Designing a nanobody against a MucBP domain-containing protein

The target is a MucBP domain-containing protein from Limosilactobacillus fermentum, possibly just one domain of it. The site lies on two loop segments that mix hydrophobic, polar and acidic side chains.

Target sequence: MIVSASTGGAKNLQQFEIMSFDFNQAATVNVKYVDTKGNQIAQGEVTYPNGANVNGTYTTGQLEIPNYKFVRMDDGTATGAKSLPATGTLTKAGDNGTVIYVYT

Starting nanobody: QVQLVESGGGLVQAGGSLTLSCVASGRTDSIHSMGWFRQAPGKEREFVAAIFRRGSDRNYADSVKGRFTISRDDAKNTVYLQMNSLKPEETAVYYCAASTYKYLALRPHLYDYWGQGTQVTVSS

Folding the sequences together gives this model.
Amino acid sequence: MIVSASTGGAKNLQQFEIMSFDFNQAATVNVKYVDTKGNQIAQGEVTYPNGANVNGTYTTGQLEIPNYKFVRMDDGTATGAKSLPATGTLTKAGDNGTVIYVYT
Amino acid sequence: QVQLVESGGGLVQAGGSLTLSCVASGRTDSIHSMGWFRQAPGKEREFVAAIFRRGSDRNYADSVKGRFTISRDDAKNTVYLQMNSLKPEETAVYYCAASTYKYLALRPHLYDYWGQGTQVTVSS
Repeated sequence: MIVSASTGGAKNLQQFEIMSFDFNQAATVNVKYVDTKGNQIAQGEVTYPNGANVNGTYTTGQLEIPNYKFVRMDDGTATGAKSLPATGTLTKAGDNGTVIYVYT
Repeated sequence: QVQLVESGGGLVQAGGSLTLSCVASGRTDSIHSMGWFRQAPGKEREFVAAIFRRGSDRNYADSVKGRFTISRDDAKNTVYLQMNSLKPEETAVYYCAASTYKYLALRPHLYDYWGQGTQVTVSS
């Protein structure tokens, strides 16, 4: 944590301002491509346009998988877990959850 | 055309180790991943492990995680499967396969090229 003091304007108060502490902590998501029974059929990649860090962005994409048709992001019925959005923000250090594409 | 040749199969005692090799030849520039499948008598061919030809991404069947390691030697167009702590139920014909899809495929129909297989027998 970096703490610094500064004065704002021509006030008779010397105010102590705590600067925001920038944490560049690693953060990731997982992506799964499953059938309606939750069995994995393919593994794709997660893209991190701004780095895999807290406050960064993650992106995933739908895959074209022969003999399978995309039907939904998992609502819990295929794997027991609700999918993260296909793209989003990394909000905490470490594992932020899983993006789950369901196929039939 | 791509040809895949497996080697390294054989008889091993339970708890033992074995390394399988698969050499790819021919027009290998279209291959994006290679993998291993196995088939026990009376069962369907099942996924064991796969690796991208580029990068470090790999995937393993849950039943082999922590015991099997897939690796590659790009200079030799060869993929290896190191199998440790082998169990009798892992007795099967092991097949090398190669896929042209630009993702890591976990199902047999997504693999375009197949080897003839190598027998692994794990005795009690």

Every structure and outcome here is a computational prediction, and none has been checked by experiment. Residues are numbered sequentially along each chain, without an antibody numbering scheme.

At the start, the binder's CDR3 loop supplies most contacts. Its L104 and L106 lie along target residues Q40 to Q43, its Y101, H109 and L110 gather around target P66, and its Y103 and R107 reach both segments. From CDR2, N59 hydrogen-bonds to target Q43. Each round mutates the binder, starting from the best design so far.

What does Y103F, which removes a hydroxyl from CDR3, do? Predicted binding stays about the same, and tyrosine is retained. Phenylalanine loses the hydrogen bond to the backbone of target E64, but still rests against A42 and L63 and adds I65. The ring seems to matter more than its hydroxyl.

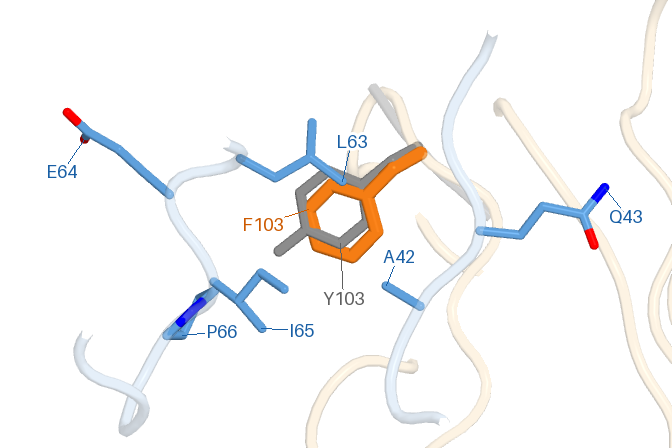
Y103F is shown with the old side chain in gray, the new in orange, and target residues including A42, L63, E64 and I65 in blue. Dashes in these pictures mark polar contacts in a single prediction; some don't hold up in repeat predictions, and the text doesn't count them.

How about R58N+L110F, in CDR2 and CDR3? The pair is predicted to impair binding severely. Binder R58 only grazes target Q43, whereas L110 sits against I65 and P66, making L110F the likelier cause. The mutant cannot be placed reliably on the target, so its contacts are unknown.

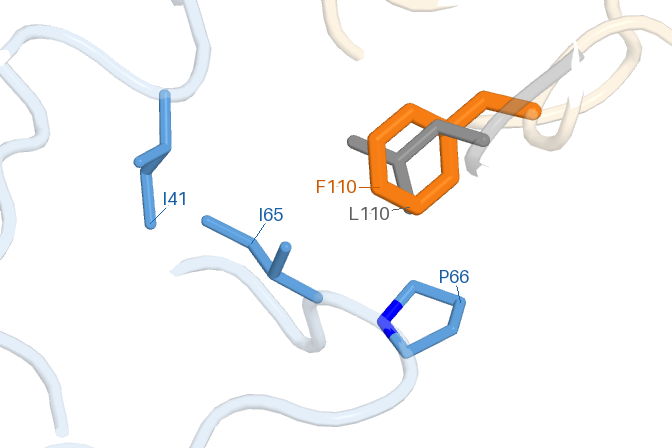
L110F is shown with target I41, I65 and P66.

What follows from R58Y+Y101F? The modelled interface is about as good as before, and neither mutation is kept. Binder Y58 makes a backbone hydrogen bond to target Q43, and F101 meets target P66 as tyrosine does, suggesting that this contact needs no hydroxyl.

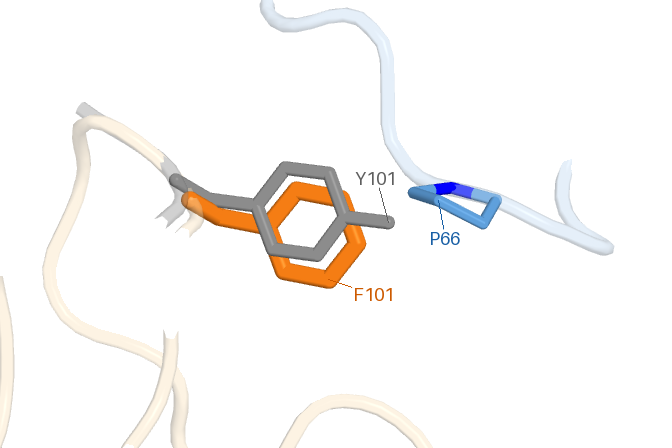
Y101F is shown beside target P66.

And Y101G+R107Y, both in CDR3? This is computed to be unfavorable. Glycine gives up target P66, while Y107 keeps target I41 but loses arginine's salt bridge to D35 and hydrogen bond to Y68. Binder Y103 and L106 also lose contacts, although F52 gains one with target G44. Either mutation could be responsible.

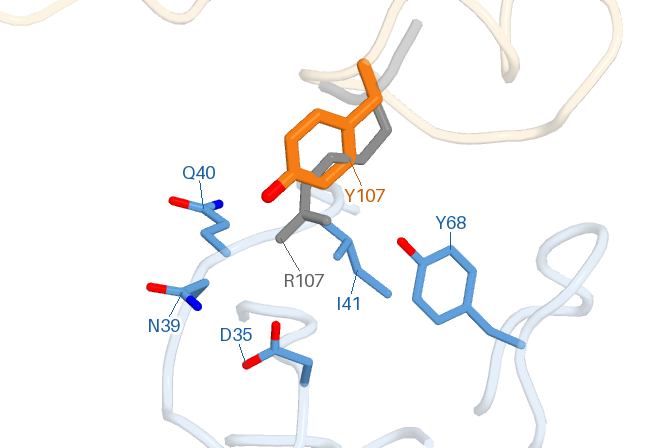
R107Y is shown with target D35, I41 and Y68.

What if the pairing is Y103W+R107Y? The modelled interface deteriorates. Tryptophan spreads over target A42, L63, I65 and P66 but lacks the bond to E64, and Y107 again holds only target I41. Binder H109 also loses its bond to the backbone of target P66. Broader packing apparently does not offset the other changes.

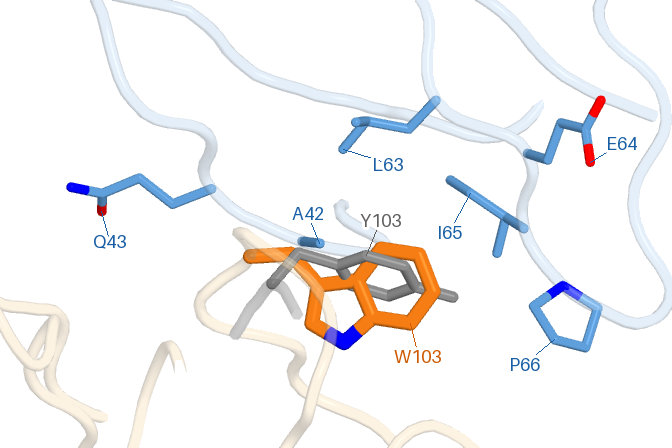
Y103W is shown among target A42, L63, I65 and P66.

Where does Y103F+L104Q lead? It is computed to be strongly unfavorable, and no dependable binding arrangement emerges. Since Y103F alone is neutral, suspicion falls on L104Q. Leucine lies against target Q43 while their backbones hydrogen-bond, and a polar, flexible glutamine may support that pairing poorly.

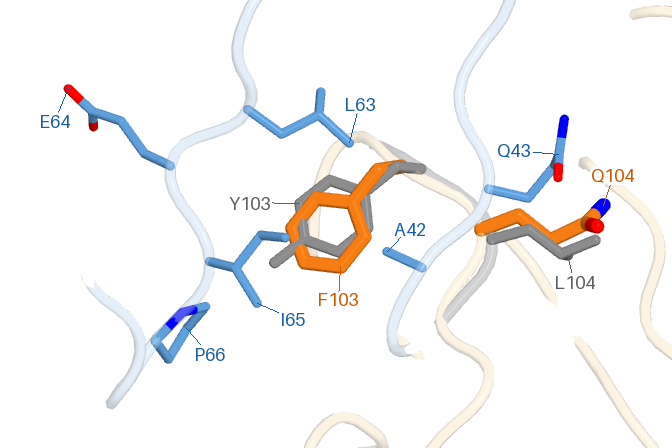
Y103F+L104Q is shown with target A42, Q43, L63 and E64.

How do two beta-branched residues, Y103T+A105V, fare in CDR3? They are predicted to impair binding. Threonine trades the ring's contacts with target A42, L63 and E64 for a hydrogen bond to the Q43 backbone, and valine, like alanine, only skims the target. Binder R107 and H109 lose hydrogen bonds too. The missing ring is a plausible cause, though it is not isolated.

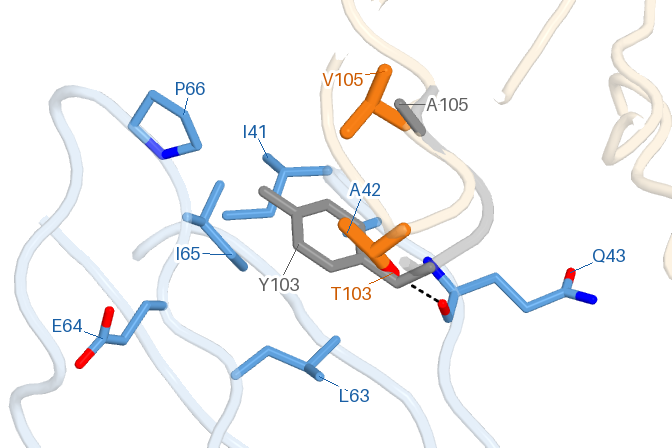
Y103T+A105V is shown with target I41, A42, Q43 and L63.

What does L110N do on its own? Predicted binding falls sharply, leaving no trustworthy model of the complex. Asparagine is close to leucine in size but polar, so the patch formed by target I65 and P66 probably favors leucine's hydrocarbon surface.

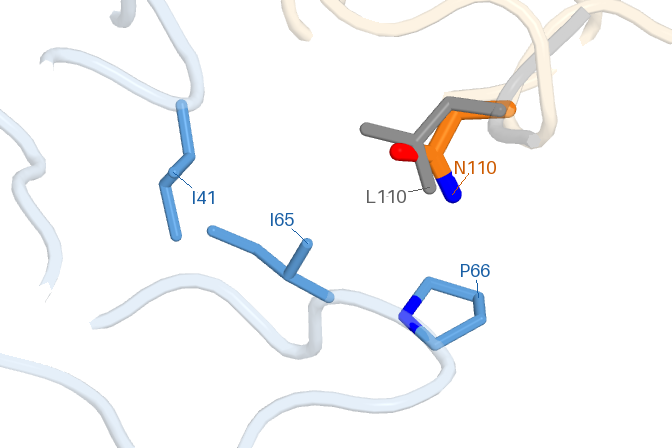
L110N is shown near target I41, I65 and P66.

What about two hydrophobic replacements, R107I+L110F? These are computed to be highly unfavorable, again without a reliable placement. Isoleucine cannot form arginine's salt bridge to target D35, but L110F is the mutation shared with an earlier large loss. That hints that target I65 and P66 select for shape as well as hydrophobicity.

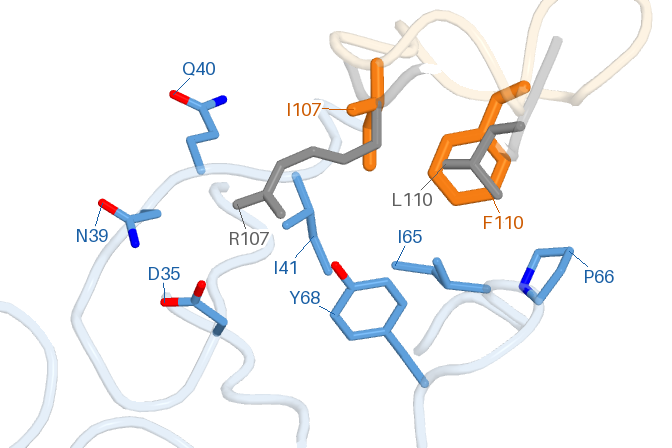
R107I+L110F is shown with target D35, I41, I65, P66 and Y68.

Does D57T, in CDR2, change anything? Predicted binding hardly moves, and aspartate stays. Binder D57 lies near the similarly charged target E45, while threonine only brushes Q43 and E45. Removing an apparent repulsion might be expected to help, and the contacts do not explain why it does not.

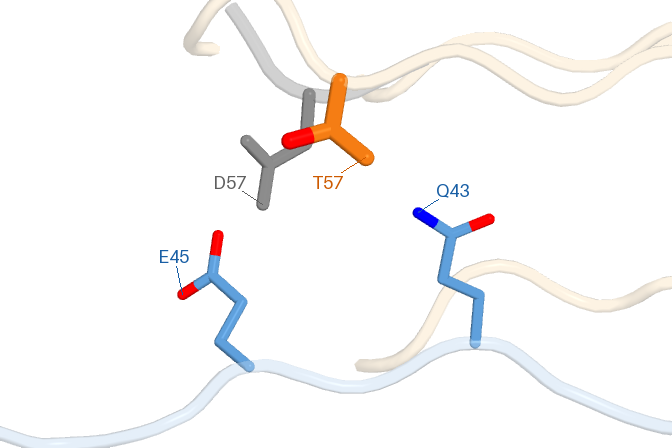
D57T is shown beside target Q43 and E45.

What comes of Y103R+L104F? The modelled interface deteriorates so badly that new contacts cannot be assigned. A charged chain replaces the ring over target A42 and L63, and a bulkier ring replaces the leucine at target Q43. Either could disturb the fit.

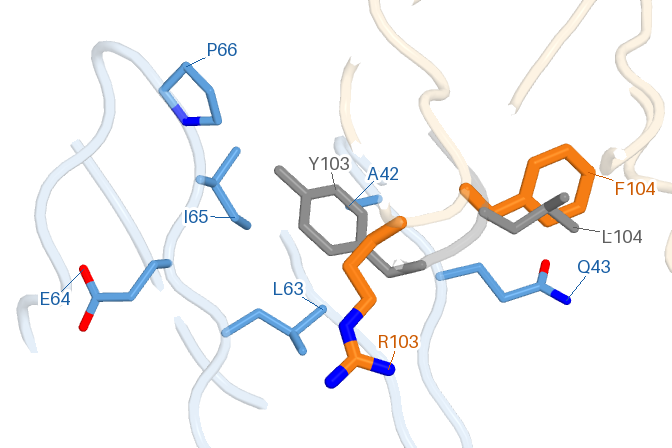
Y103R+L104F is shown with target A42, Q43, L63 and E64.

How does M34Y+F52R, in CDR1 and CDR2, turn out? It is predicted to improve binding and becomes the best design so far. Binder F52 scarcely reaches target E45, whereas arginine forms a salt bridge with it. Binder position 34 has no stable target contact before or after. Charge pairing is the natural inference, but an indirect effect of M34Y remains possible.

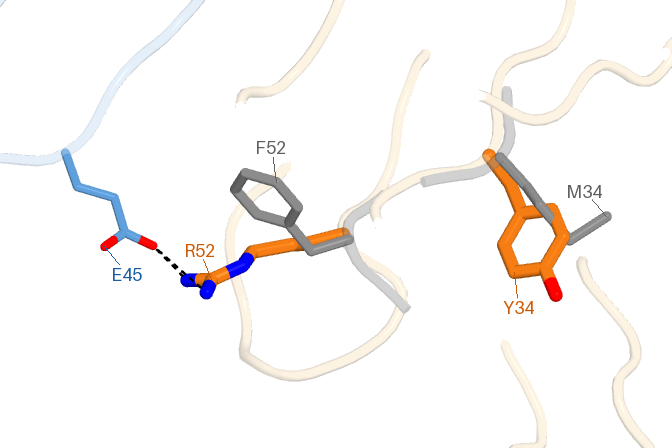
M34Y+F52R is shown with target E45.

On this new background, what does R52I+Y103L do? It is predicted to impair binding greatly. Isoleucine loses the salt bridge to target E45, and leucine keeps target A42 and I65 but gives up L63 and E64. Binder H109 also loses contacts with target P66 and N67. Both mutations may contribute.

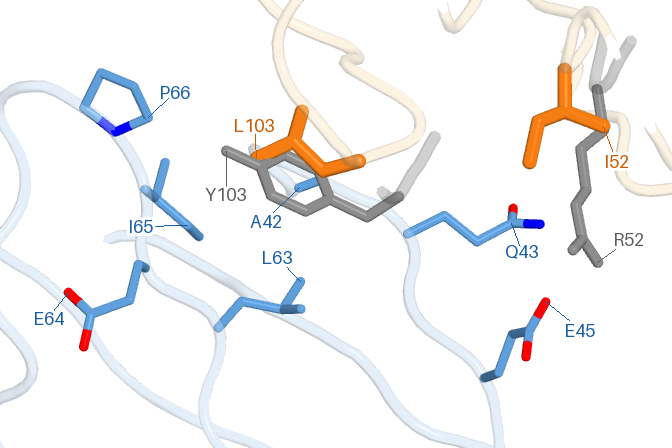
R52I+Y103L is shown with target A42, E45, L63, E64 and I65.

And H32Y+Y101L, in CDR1 and CDR3? The modelled interface improves, and both mutations join the best design so far. Binder Y32 lightly touches target E45, where histidine has no steady contact, and L101 takes over the packing against target P66. Binder Y103 gains packing with target E64. A subtly better fit is plausible, but neither mutation can claim it alone.

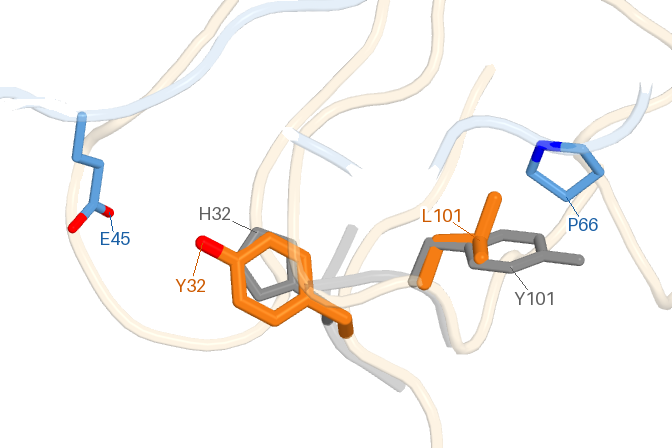
H32Y+Y101L is shown with target E45 and P66.

What is the effect of R58K+L110H? It is computed to be very unfavorable. Lysine gains a backbone hydrogen bond to target Q43, and histidine bonds to the backbone of target P66 and lies against P66 and Y68. Yet leucine's contact with target I65 disappears, and binder Y103 and H109 lose some packing. The new bonds seem a poor exchange for leucine's fit.

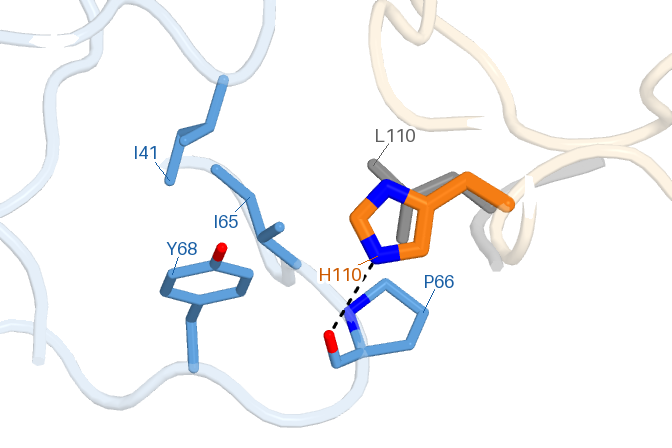
L110H is shown with target I65, P66 and Y68.

How does L104Y fare alone? The modelled interface deteriorates markedly. Tyrosine preserves both the backbone bond and the packing with target Q43, but binder N59 loses its hydrogen bond to that residue. The larger side chain may disturb its surroundings, though the contacts only partly explain so large a loss.

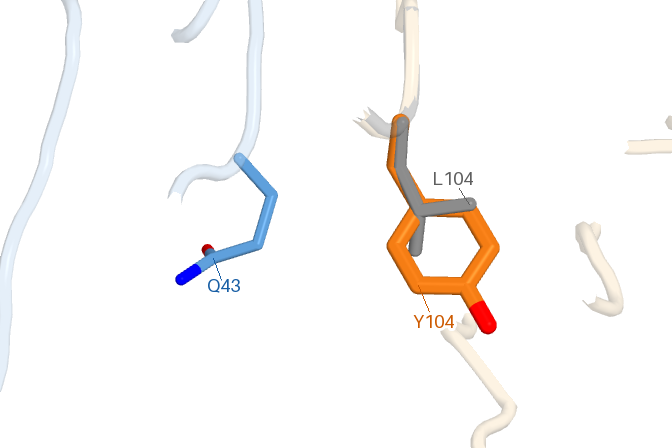
L104Y is shown beside target Q43.

What happens two residues along, with L106W? It is predicted to impair binding. Tryptophan keeps leucine's contacts with target Q40, I41 and A42, including the backbone bond to I41, and also reaches Q43. Meanwhile binder Y103 loses its packing with target E64, so the extra bulk may shift the loop.

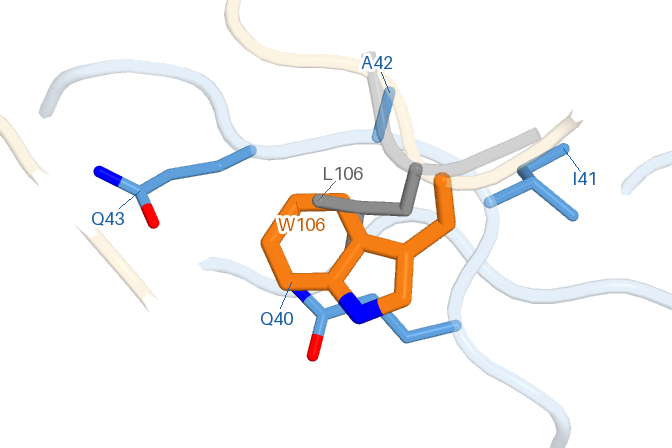
L106W is shown along target Q40, I41, A42 and Q43.

What does removing a charge with R107Q do? The change is computed to be roughly neutral and is not carried forward. Glutamine loses the salt bridge to target D35, stays against I41 and hydrogen-bonds to the Q40 backbone. The salt bridge therefore looks replaceable, and its loss alone probably does not explain the R107Y rounds.

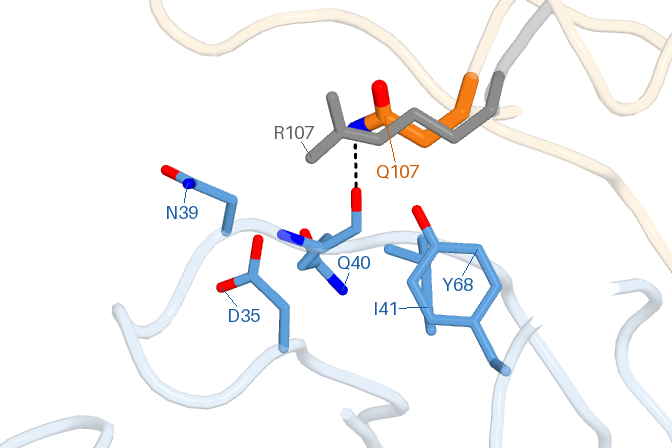
R107Q is shown with target D35, Q40 and I41.

And if H109E puts an acid into CDR3? This is computed to be favorable and is kept. Histidine's bond to the backbone of target P66 and its packing with N67 and Y68 give way to a hydrogen bond from glutamate to Y68. Binder R107 also loses its salt bridge to target D35. A carboxylate is a good partner for a tyrosine hydroxyl, which may help, but the contacts do not fully explain the gain.

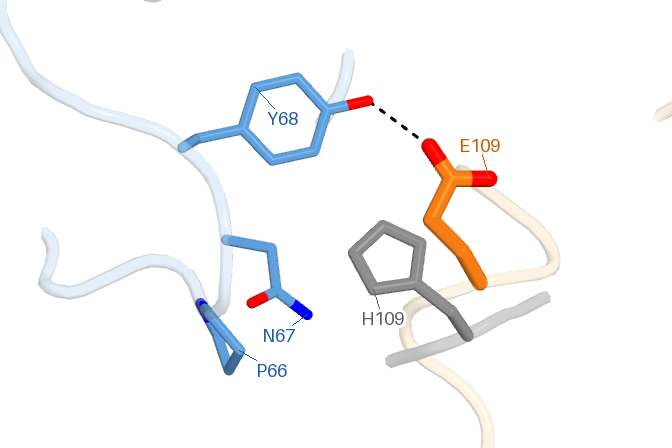
H109E is shown with target P66, N67 and Y68.

The best design overall carries H32Y+M34Y+F52R+Y101L+H109E. Its predicted binding is far better than that of the starting nanobody, and its interface is modelled with confidence.

Final sequence: QVQLVESGGGLVQAGGSLTLSCVASGRTDSIYSYGWFRQAPGKEREFVAAIRRRGSDRNYADSVKGRFTISRDDAKNTVYLQMNSLKPEETAVYYCAASTLKYLALRPELYDYWGQGTQVTVSS

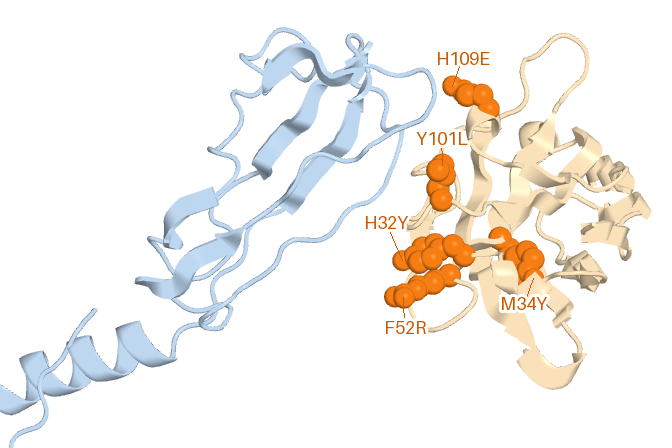
The whole final complex is shown with the target in pale blue, the binder in pale orange and the side chains that differ from the start as orange spheres.

What, then, does this target want from a binder? The predictions favor a CDR3 that pairs its backbone with target I41 and Q43 through leucines at 106 and 104, supported by binder N59 at target Q43. They favor a tyrosine or phenylalanine at binder position 103, spanning target A42, L63 and I65, and a leucine at 110 against target I65 and P66.

Other binder positions allow more choice. Position 101 can meet target P66 with a ring or a leucine, 107 accepts arginine or glutamine against target I41, and 109 does better with glutamate than histidine near target Y68. Arginine at binder position 52 is favored together with Y34, although its salt bridge to target E45 is not among the final design's contacts, and Y32 is favored together with L101.

The predictions argue against larger rings or polar replacements at binder positions 104 and 110, tryptophan at 106 and, on the evidence of paired mutations, loss of the ring at 103. On this surface they favor preserving the fit of the three leucines over adding bulk or hydrogen bonds in their place.